# Fitting a nanobody to a SnoaL-like polyketide cyclase

A methionine on a helix of the target, a bacterial SnoaL-like polyketide cyclase, lay at the heart of the site. The binder, a 117-residue nanobody, approached it with its CDR2 and CDR3 loops, while CDR1 rested against the tyrosine next door. Nothing was measured: all structures and outcomes were computed predictions.

Target sequence: MTTVRELIGKFETMINTADEALAAELIAEDAIFYAPTQPEPLKGSKGYLAIVYMMRSAFSDVQWHLEDCVAEQDKIAVCWTCTGTHDGNFMGHPATNKSFKVRCMNFYELRNGKFISDIGCPDILGILIQTGMIQP

Starting nanobody sequence: QVQLVESGGGLVQSGDSLRLSCTASGRSIRAFIMGWYRQAPGKRRELVADIGFSDDTNYADSVKGRFTISRDNTKDTVYLQMNSLKPEDTAVYYCNARNGWLQDDYWGKGTQVTVSS

Here is the predicted structure of the unmutated complex.
Amino acid sequence: MTTVRELIGKFETMINTADEALAAELIAEDAIFYAPTQPEPLKGSKGYLAIVYMMRSAFSDVQWHLEDCVAEQDKIAVCWTCTGTHDGNFMGHPATNKSFKVRCMNFYELRNGKFISDIGCPDILGILIQTGMIQP
Amino acid sequence: QVQLVESGGGLVQSGDSLRLSCTASGRSIRAFIMGWYRQAPGKRRELVADIGFSDDTNYADSVKGRFTISRDNTKDTVYLQMNSLKPEDTAVYYCNARNGWLQDDYWGKGTQVTVSS
């Protein structure tokens, strides 16, 4: 059986490289995801990678680094550090060319060893403040 | 910044087929809902078809069964295959890339399609 750490390591590689083959391996075809403010569901590995490409559009060098994870049966909670440089439009803000380092928390569910859902809580406010897109 | 360039428009006869292409540069089209809109003289711009992040498609009722939208993410290109063209399809066709989360909404310059009877 694949260990939780091995599985999350592949997932980390997938999101950091936008690897389509690895996404298809890891993500169920019928998985459903939602990006903020998008009313249409994002389906399967293509849907999940769209979220990665949305981040890359605003932060071309975006990376996620595993900090810690815990797992129980078919559920995995992950703490990521997310870094990037604001070099594209984000939420109506033109590029500031400033960098950020924030925490992102994700709660994943698996079915038959494949990811079927992702409930995320990224620190969007931290990104906006650190890059100067907003002032507190 | 995303730039969109349409091609493939022209003058055709009723019943003919035509394929429009829209090539994007600047950012991957994977980050956008891609769409085709059209505007006939004296009319408002209307949605013809769009294709979502997971390749799910929507069509205006007037073109269902005749038009097909598709995309090739590796070429950053979206297509509109237009079959069984009618004079009422005459319009300038515009490519659109949008993402509500990013608050991005990009438009091409348009390509003319004229269908004679």
């Amino acid at each position: 059986m694949t260990t939780v750490r091995e599985l999350i390591g592949k997932f980390e590689t997938m999101i950091n490289t936008a690897d389509e083959a690895l996404a298809a391996e890891l993500i169920a075809e019928d998985a459903i995801f939602y990006a903020p403010t998008q009313p249409e569901p994002l389906k399967g590995s293509k849907g999940y990678l769209a979220i990665v490409y949305m981040m890359r559009s605003a932060f071309s060098d975006v990376q996620w680094h595993l900090e810690d994870c815990v797992a129980e049966q078919d559920k995995i909670a992950v703490c990521w550090t997310c870094t990037g440089t604001h070099d594209g439009n984000f939420m109506g803000h033109p590029a500031t060319n400033k960098s950020f380092k924030v925490r992102c928390m994700n709660f994943y569910e698996l079915r038959n060893g494949k990811f079927i859902s992702d409930i995320g809580c990224p620190d969007i406010l931290g990104i906006l403040i650190q890059t100067g897109m907003i002032q507190p | 910044q995303v730039q969109l360039v349409e091609s493939g428009g022209g003058l055709v006869q009723s019943g003919d087929s035509l394929r429009l292409s829209c090539t994007a540069s600047g950012r991957s089209i994977r980050a956008f809902i891609m769409g085709w809109y059209r505007q006939a003289p004296g009319k408002r711009r209307e949605l013809v078809a769009d294709i979502g992040f997971s390749d799910d498609t929507n069509y205006a009722d007037s073109v269902k069964g005749r038009f097909t939208i598709s995309r090739d993410n590796t070429k950053d290109t979206v297509y509109l295959q237009m079959n069984s063209l009618k004079p009422e399809d005459t319009a300038v066709y515009y490519c659109n890339a949008r993402n509500g989360w990013l608050q991005d909404d990009y438009w091409g310059k348009g390509t003319q399609v004229t269908v004679s009877s």

Residues are numbered sequentially along each chain, without an antibody numbering scheme. Each candidate was made by mutating the parent sequence, meaning the best binder design at that point.

1. The first candidate combined R to D at position 30 with L to V at position 102. Binder R30 had formed a salt bridge with target E20 and leaned on Y53, while binder L102 had touched target M54 and F90 and made backbone hydrogen bonds with M91 and G92. The candidate was a far weaker predicted hit than the parent sequence. It could not be placed reliably. Aspartate may have repelled target E20, but the shorter valine could also have contributed.

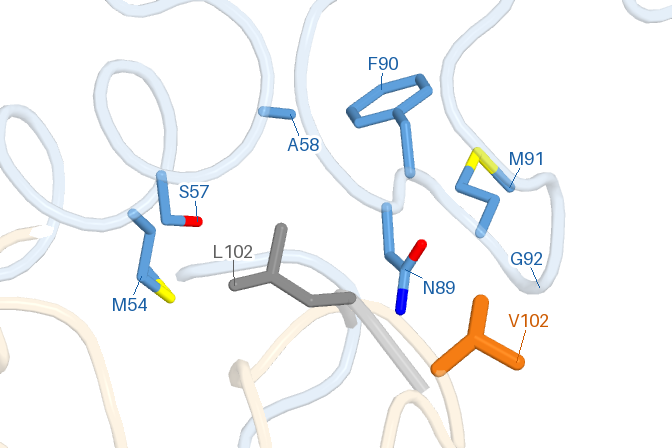
L to V at position 102 near target M54, F90 and M91, with the old side chain gray, the new one orange and target residues blue. Throughout, dashed lines are the polar contacts of just the one model drawn; the text goes by what most predictions agree on, which may be fewer bonds.

2. The binder was changed by S to W at position 54, where the CDR2 serine had touched target K43 and hydrogen-bonded to its backbone. What followed for predicted binding was severe impairment. No dependable arrangement emerged, plausibly because an indole ring was too large to sit so near the target loop.

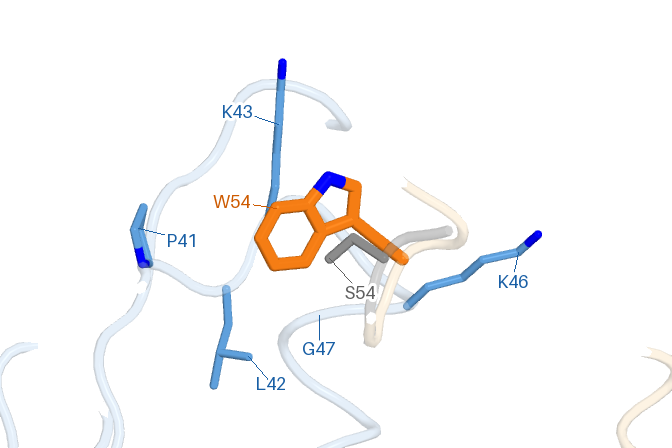
S to W at position 54, beside target L42, K43 and K46.

3. This candidate carried R to W at position 30 and W to L at position 101. The arginine had met target E20 and Y53, and the CDR3 tryptophan had nestled among target P36, M54, M55, F90 and M91. In the model, the interface stayed about as strong, and the parent sequence was kept. Binder W30 lay against target E20, K46, L49 and Y53. Binder L101 lost target M55 but added backbone hydrogen bonds to T37 and M91. These new contacts may have offset the missing salt bridge and the smaller side chain at 101.

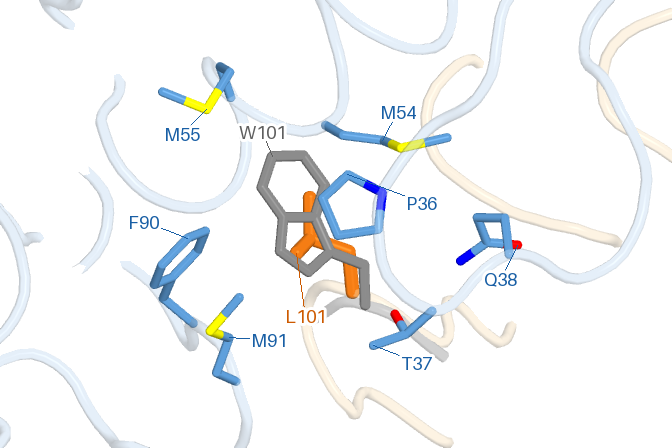
W to L at position 101, among target P36, T37, M54, M55, F90 and M91.

4. The mutations were A to I at position 31 and N to F at position 99, replacing residues that had touched target Y53 and M54, respectively. If these went ahead, the prediction ran, the parent sequence would be much the better binder. The candidate found no trustworthy position. Both mutations added bulk against the same helix, so crowding was likely, though neither could be singled out.

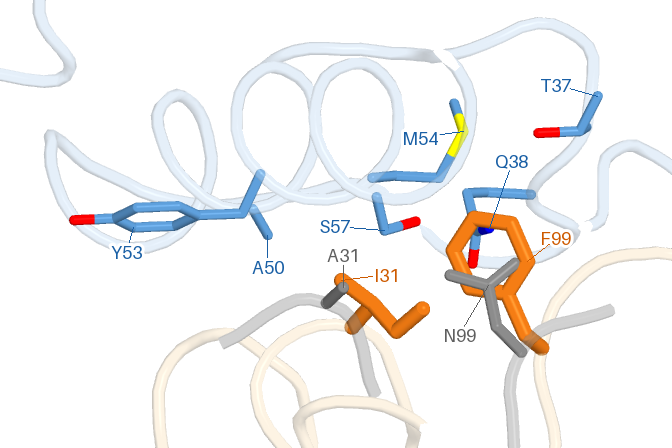
A to I at position 31 and N to F at position 99, facing target Y53, M54 and S57.

5. A to M at position 31 lengthened the side chain that had rested on target Y53. Introducing it into the binder sharply decreased predicted affinity. The placement became uncertain, suggesting that even a flexible chain could not fit where the alanine methyl group had been.

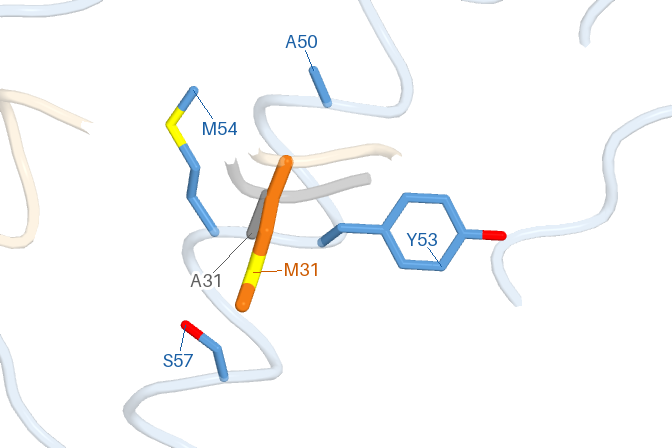
A to M at position 31, near target A50, Y53, M54 and S57.

6. R to M at position 27 removed a CDR1 arginine that had touched target S57 and hydrogen-bonded to the backbones of S57 and D87. The resulting binder was a comparable predicted hit to the parent sequence, which was retained. Methionine made no lasting contact, and binder S28 lost its hold on target Y53. The contacts did not explain why these losses cost so little.

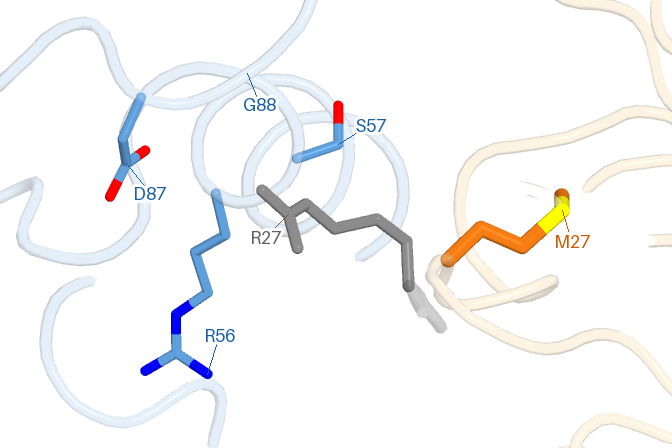
R to M at position 27, beside target R56, S57 and D87.

7. The binder was changed by A to Y at position 31, putting an aromatic ring where alanine had met target Y53. The computed consequence for binding was heavy impairment. No reliable complex was obtained. Tyrosines can stack on one another, but they need room to do so, and this position apparently lacked it.

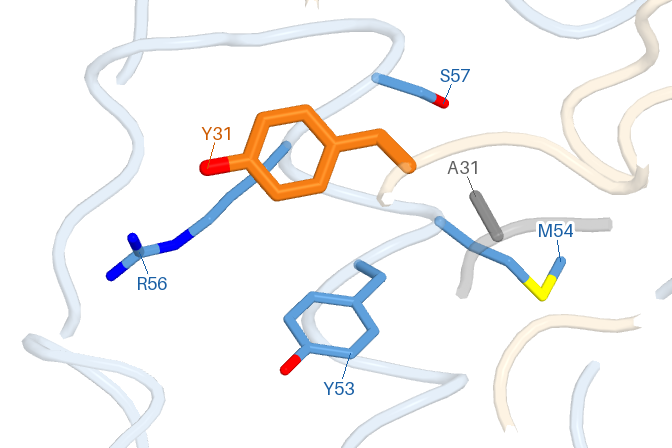
A to Y at position 31, with target Y53, M54, R56 and S57.

8. This candidate paired S to Y at position 28 with N to E at position 99. The serine had contacted target Y53, and the asparagine target M54. The model indicated that the pair greatly weakened the interface. New contacts could not be assigned with confidence. A bulky ring beside the helix, a charge buried against methionine, or both may have been responsible.

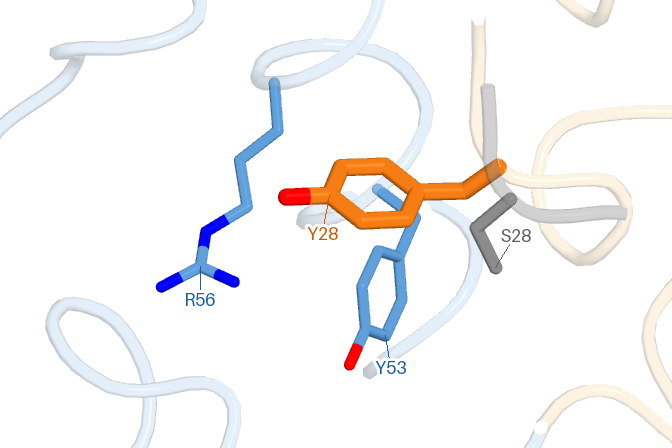
S to Y at position 28, next to target Y53 and R56.

9. S to T at position 28 came with L to F at position 102. The old side chains had lain against target Y53 and against target M54 and F90, respectively. Were both adopted, the parent sequence was expected to remain the better binder by far. Threonine kept the tyrosine contact, and phenylalanine additionally reached target M55 and A58. However, binder S54, W101 and Q103 lost packing against target K43, M91 and G92, respectively. The larger ring may have won its contacts by displacing its neighbours, although its effect was not isolated.

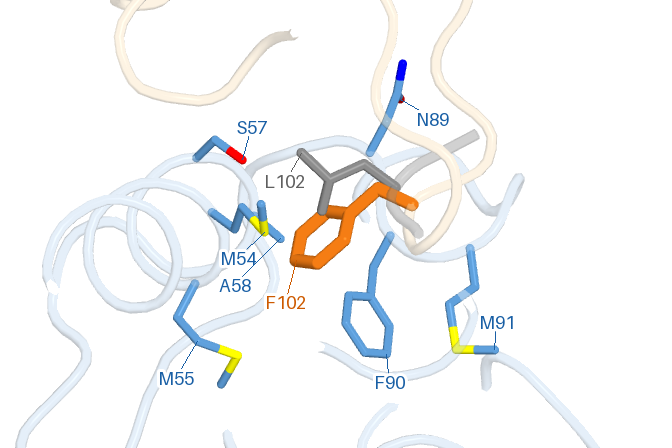
L to F at position 102, among target M54, M55, A58 and F90.

10. The mutations were Q to L at position 103 and D to H at position 104. The glutamine had touched target M91 and G92 and hydrogen-bonded to the M91 backbone, and the aspartate had hydrogen-bonded to target N89. Introducing the pair increased predicted affinity, and this candidate became the parent sequence. Leucine only grazed target G92, and histidine had no steady partner. Elsewhere, binder Q1 bonded to the backbone of target N89, while binder I33 and R98 met target E40, the latter through a salt bridge. Binder W101 and L102 lost some contacts. The benefit may therefore have come from a resettling of the whole interface.

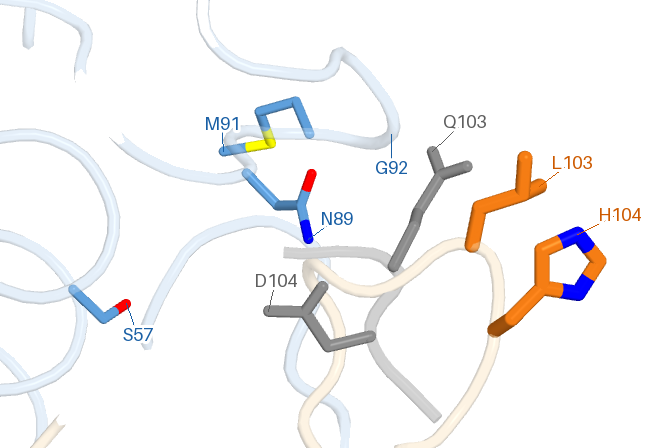
Q to L at position 103 and D to H at position 104, near target N89, M91 and G92.

11. This candidate combined L to P at position 102 with Y to S at position 106. In the new parent sequence, the leucine only brushed target N89, to which the tyrosine made a hydrogen bond. The binder with both mutations was a much weaker predicted hit. Its position on the target was unresolved. Proline lacks a backbone NH and may have distorted CDR3, while serine was probably too short to preserve the tyrosine's bond.

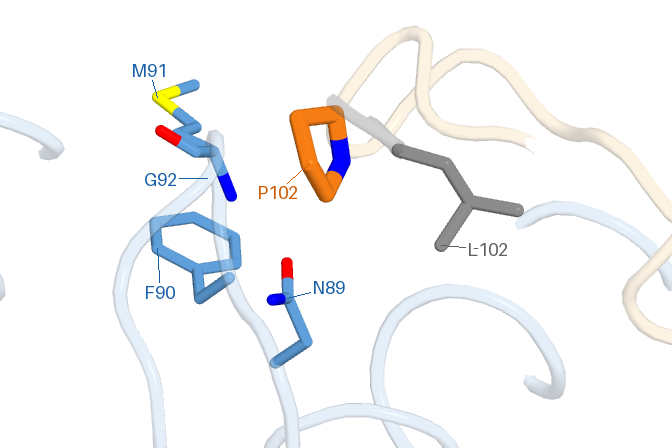
L to P at position 102, beside target N89, F90, M91 and G92.

12. The binder was changed by L to N at position 102, replacing the leucine that skimmed target N89 with a polar residue of similar size. What followed for predicted binding was enhancement, and the mutation was carried forward. Binder N102 hydrogen-bonded to target S57 and the backbone of N89, packed against N89, and paired its own backbone with target M91 and G92. Binder N99 also gained a bond to target S57, and binder R27 one to the backbone of target R56. This network apparently outweighed the lost contacts with target E40 and the approach of binder D56 to that like charge. An amide both donates and accepts hydrogen bonds, which probably suited this polar gap between helix and loop.

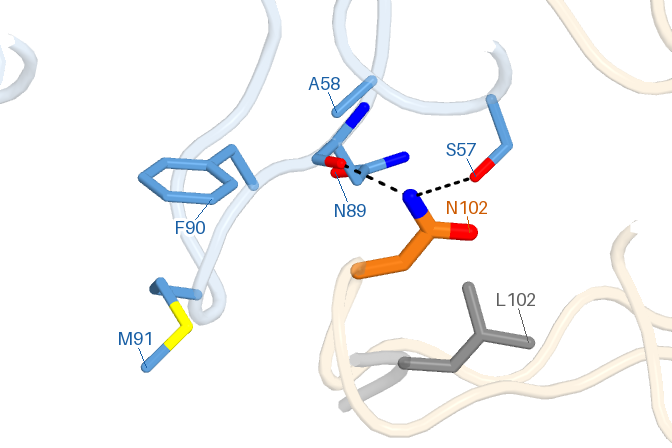
L to N at position 102, with target S57, N89, F90 and M91.

13. In CDR2, F to M at position 53 came with S to T at position 54. The phenylalanine had covered target Q38, L42, A50 and M54, while the serine by now made only glancing contact with target L42 and K43. According to the model, the pair strengthened the interface, giving a new parent sequence. Binder M53 kept target A50 and M54, and binder T54 settled against target K46. Threonine's extra methyl group or methionine's flexibility may have improved the fit to the helix.

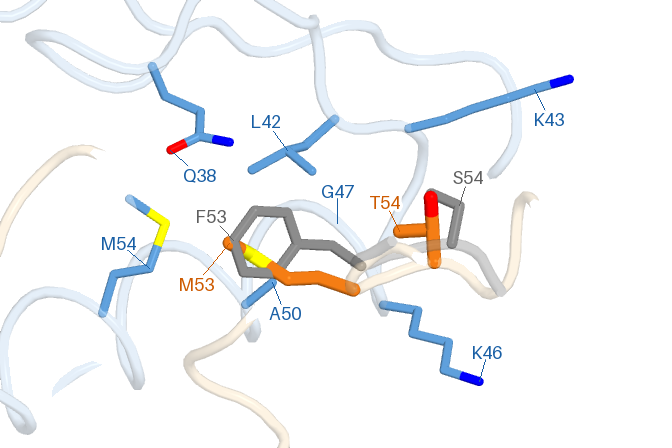
F to M at position 53 and S to T at position 54, near target L42, K46, A50 and M54.

14. The mutations were M to F at position 53 and W to F at position 101. The methionine had touched target A50 and M54, and the tryptophan target P36, M54, M55, F59, F90 and I124. With these in place, the parent sequence was predicted to be matched as a binder, and it was not replaced. Binder F53 regained target Q38 and L42. Binder F101 exchanged target F59 and I124 for A35 and I51, keeping its backbone bond with target M91. Both positions seemed to accept more than one hydrophobic shape, although opposing effects could have cancelled.

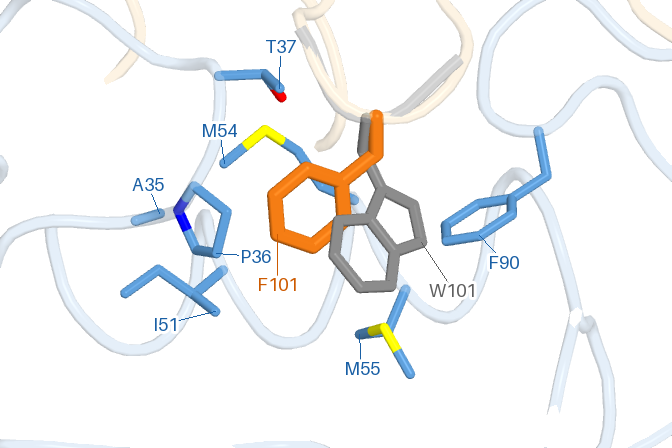
W to F at position 101, among target A35, P36, I51, M54, M55 and F90.

15. A to V at position 31 added two methyl groups to the residue lying against target Y53. Introducing it greatly decreased computed affinity. No credible placement remained. Valine branches close to the backbone, and together with the methionine and tyrosine results, this suggested a space that alanine already filled.

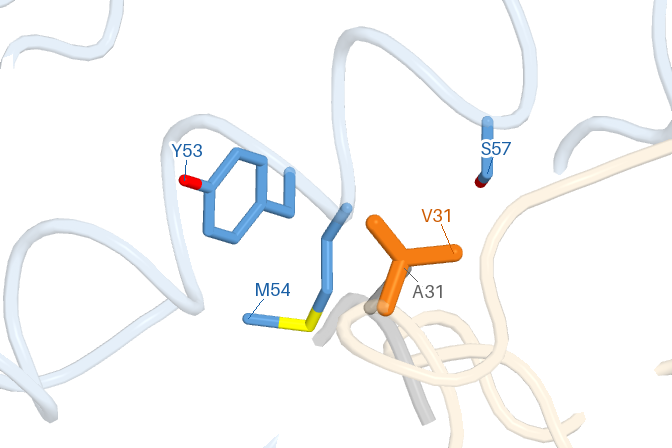
A to V at position 31, facing target Y53, M54 and S57.

16. This candidate carried T to S at position 54 and L to Y at position 103, where the old residues had rested on target K46 and M91, respectively. It was a weaker predicted hit than the parent sequence. Serine traded the lysine packing for a hydrogen bond to the backbone of target K43, and tyrosine touched target T37 and M91. Binder F32 lost target S57, and binder W101 lost target F59. The result was consistent with a useful role for threonine, but the bulkier tyrosine could equally have shifted CDR3.

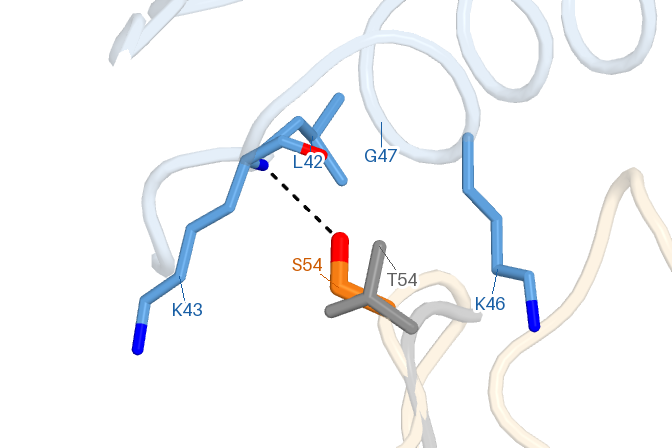
T to S at position 54, beside target L42, K43, K46 and G47.

17. The binder was changed by L to P at position 103, where leucine had lain against target M91. The predicted effect on binding was marked impairment. Proline touched target G92 instead. Binder A31 and W101 gained contacts, but binder F32 and N99 lost interactions with target S57, and binder R27 lost its bond to the backbone of target R56. Proline's restricted backbone probably reshaped CDR3 and disturbed this network.

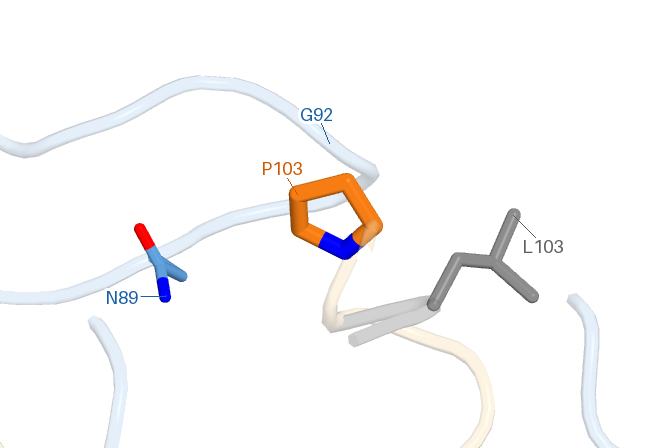
L to P at position 103 near target N89 and G92, with the old binder superimposed on the new pose.

The best design overall was candidate 13, which had a confidently modelled interface and was predicted to bind far better than the starting nanobody. It carried F to M at position 53, S to T at position 54, L to N at position 102, Q to L at position 103 and D to H at position 104.

Final nanobody sequence: QVQLVESGGGLVQSGDSLRLSCTASGRSIRAFIMGWYRQAPGKRRELVADIGMTDDTNYADSVKGRFTISRDNTKDTVYLQMNSLKPEDTAVYYCNARNGWNLHDYWGKGTQVTVSS

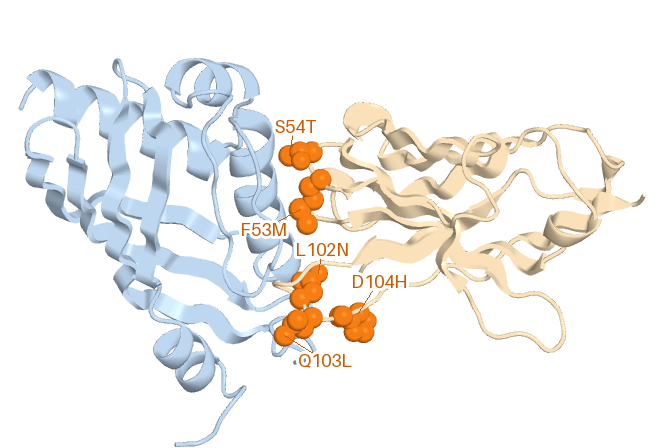
The whole final complex, with the target pale blue, the binder pale orange and side chains that differ from the start as orange spheres.

For this target, the predictions favored a CDR3 with a hydrophobic anchor next to a polar connector. Binder W101 filled the hollow around target P36, M54, M55 and F90, and leucine or phenylalanine was tolerated there alongside another mutation. At binder position 102, asparagine linked target S57 to the loop from N89 to G92, and it was the only mutation shown to help on its own. Binder N99 and Y106 added hydrogen bonds nearby, while L103 and H104, favored as a pair, finally lay against target M91 and N89.

Along the target helix, the predictions favored alanine at binder position 31, a hydrophobic residue at 53 and a small hydroxyl-bearing one at 54. Binder R30 and D55 formed salt bridges with target E20 and K46, although the arginines at binder positions 27 and 30 each appeared replaceable in the starting design. The predictions argued against enlarging binder A31, placing tryptophan at 54 or putting proline at 103. Candidates that replaced binder N99 or put proline at 102 also fared poorly, though each carried a second mutation.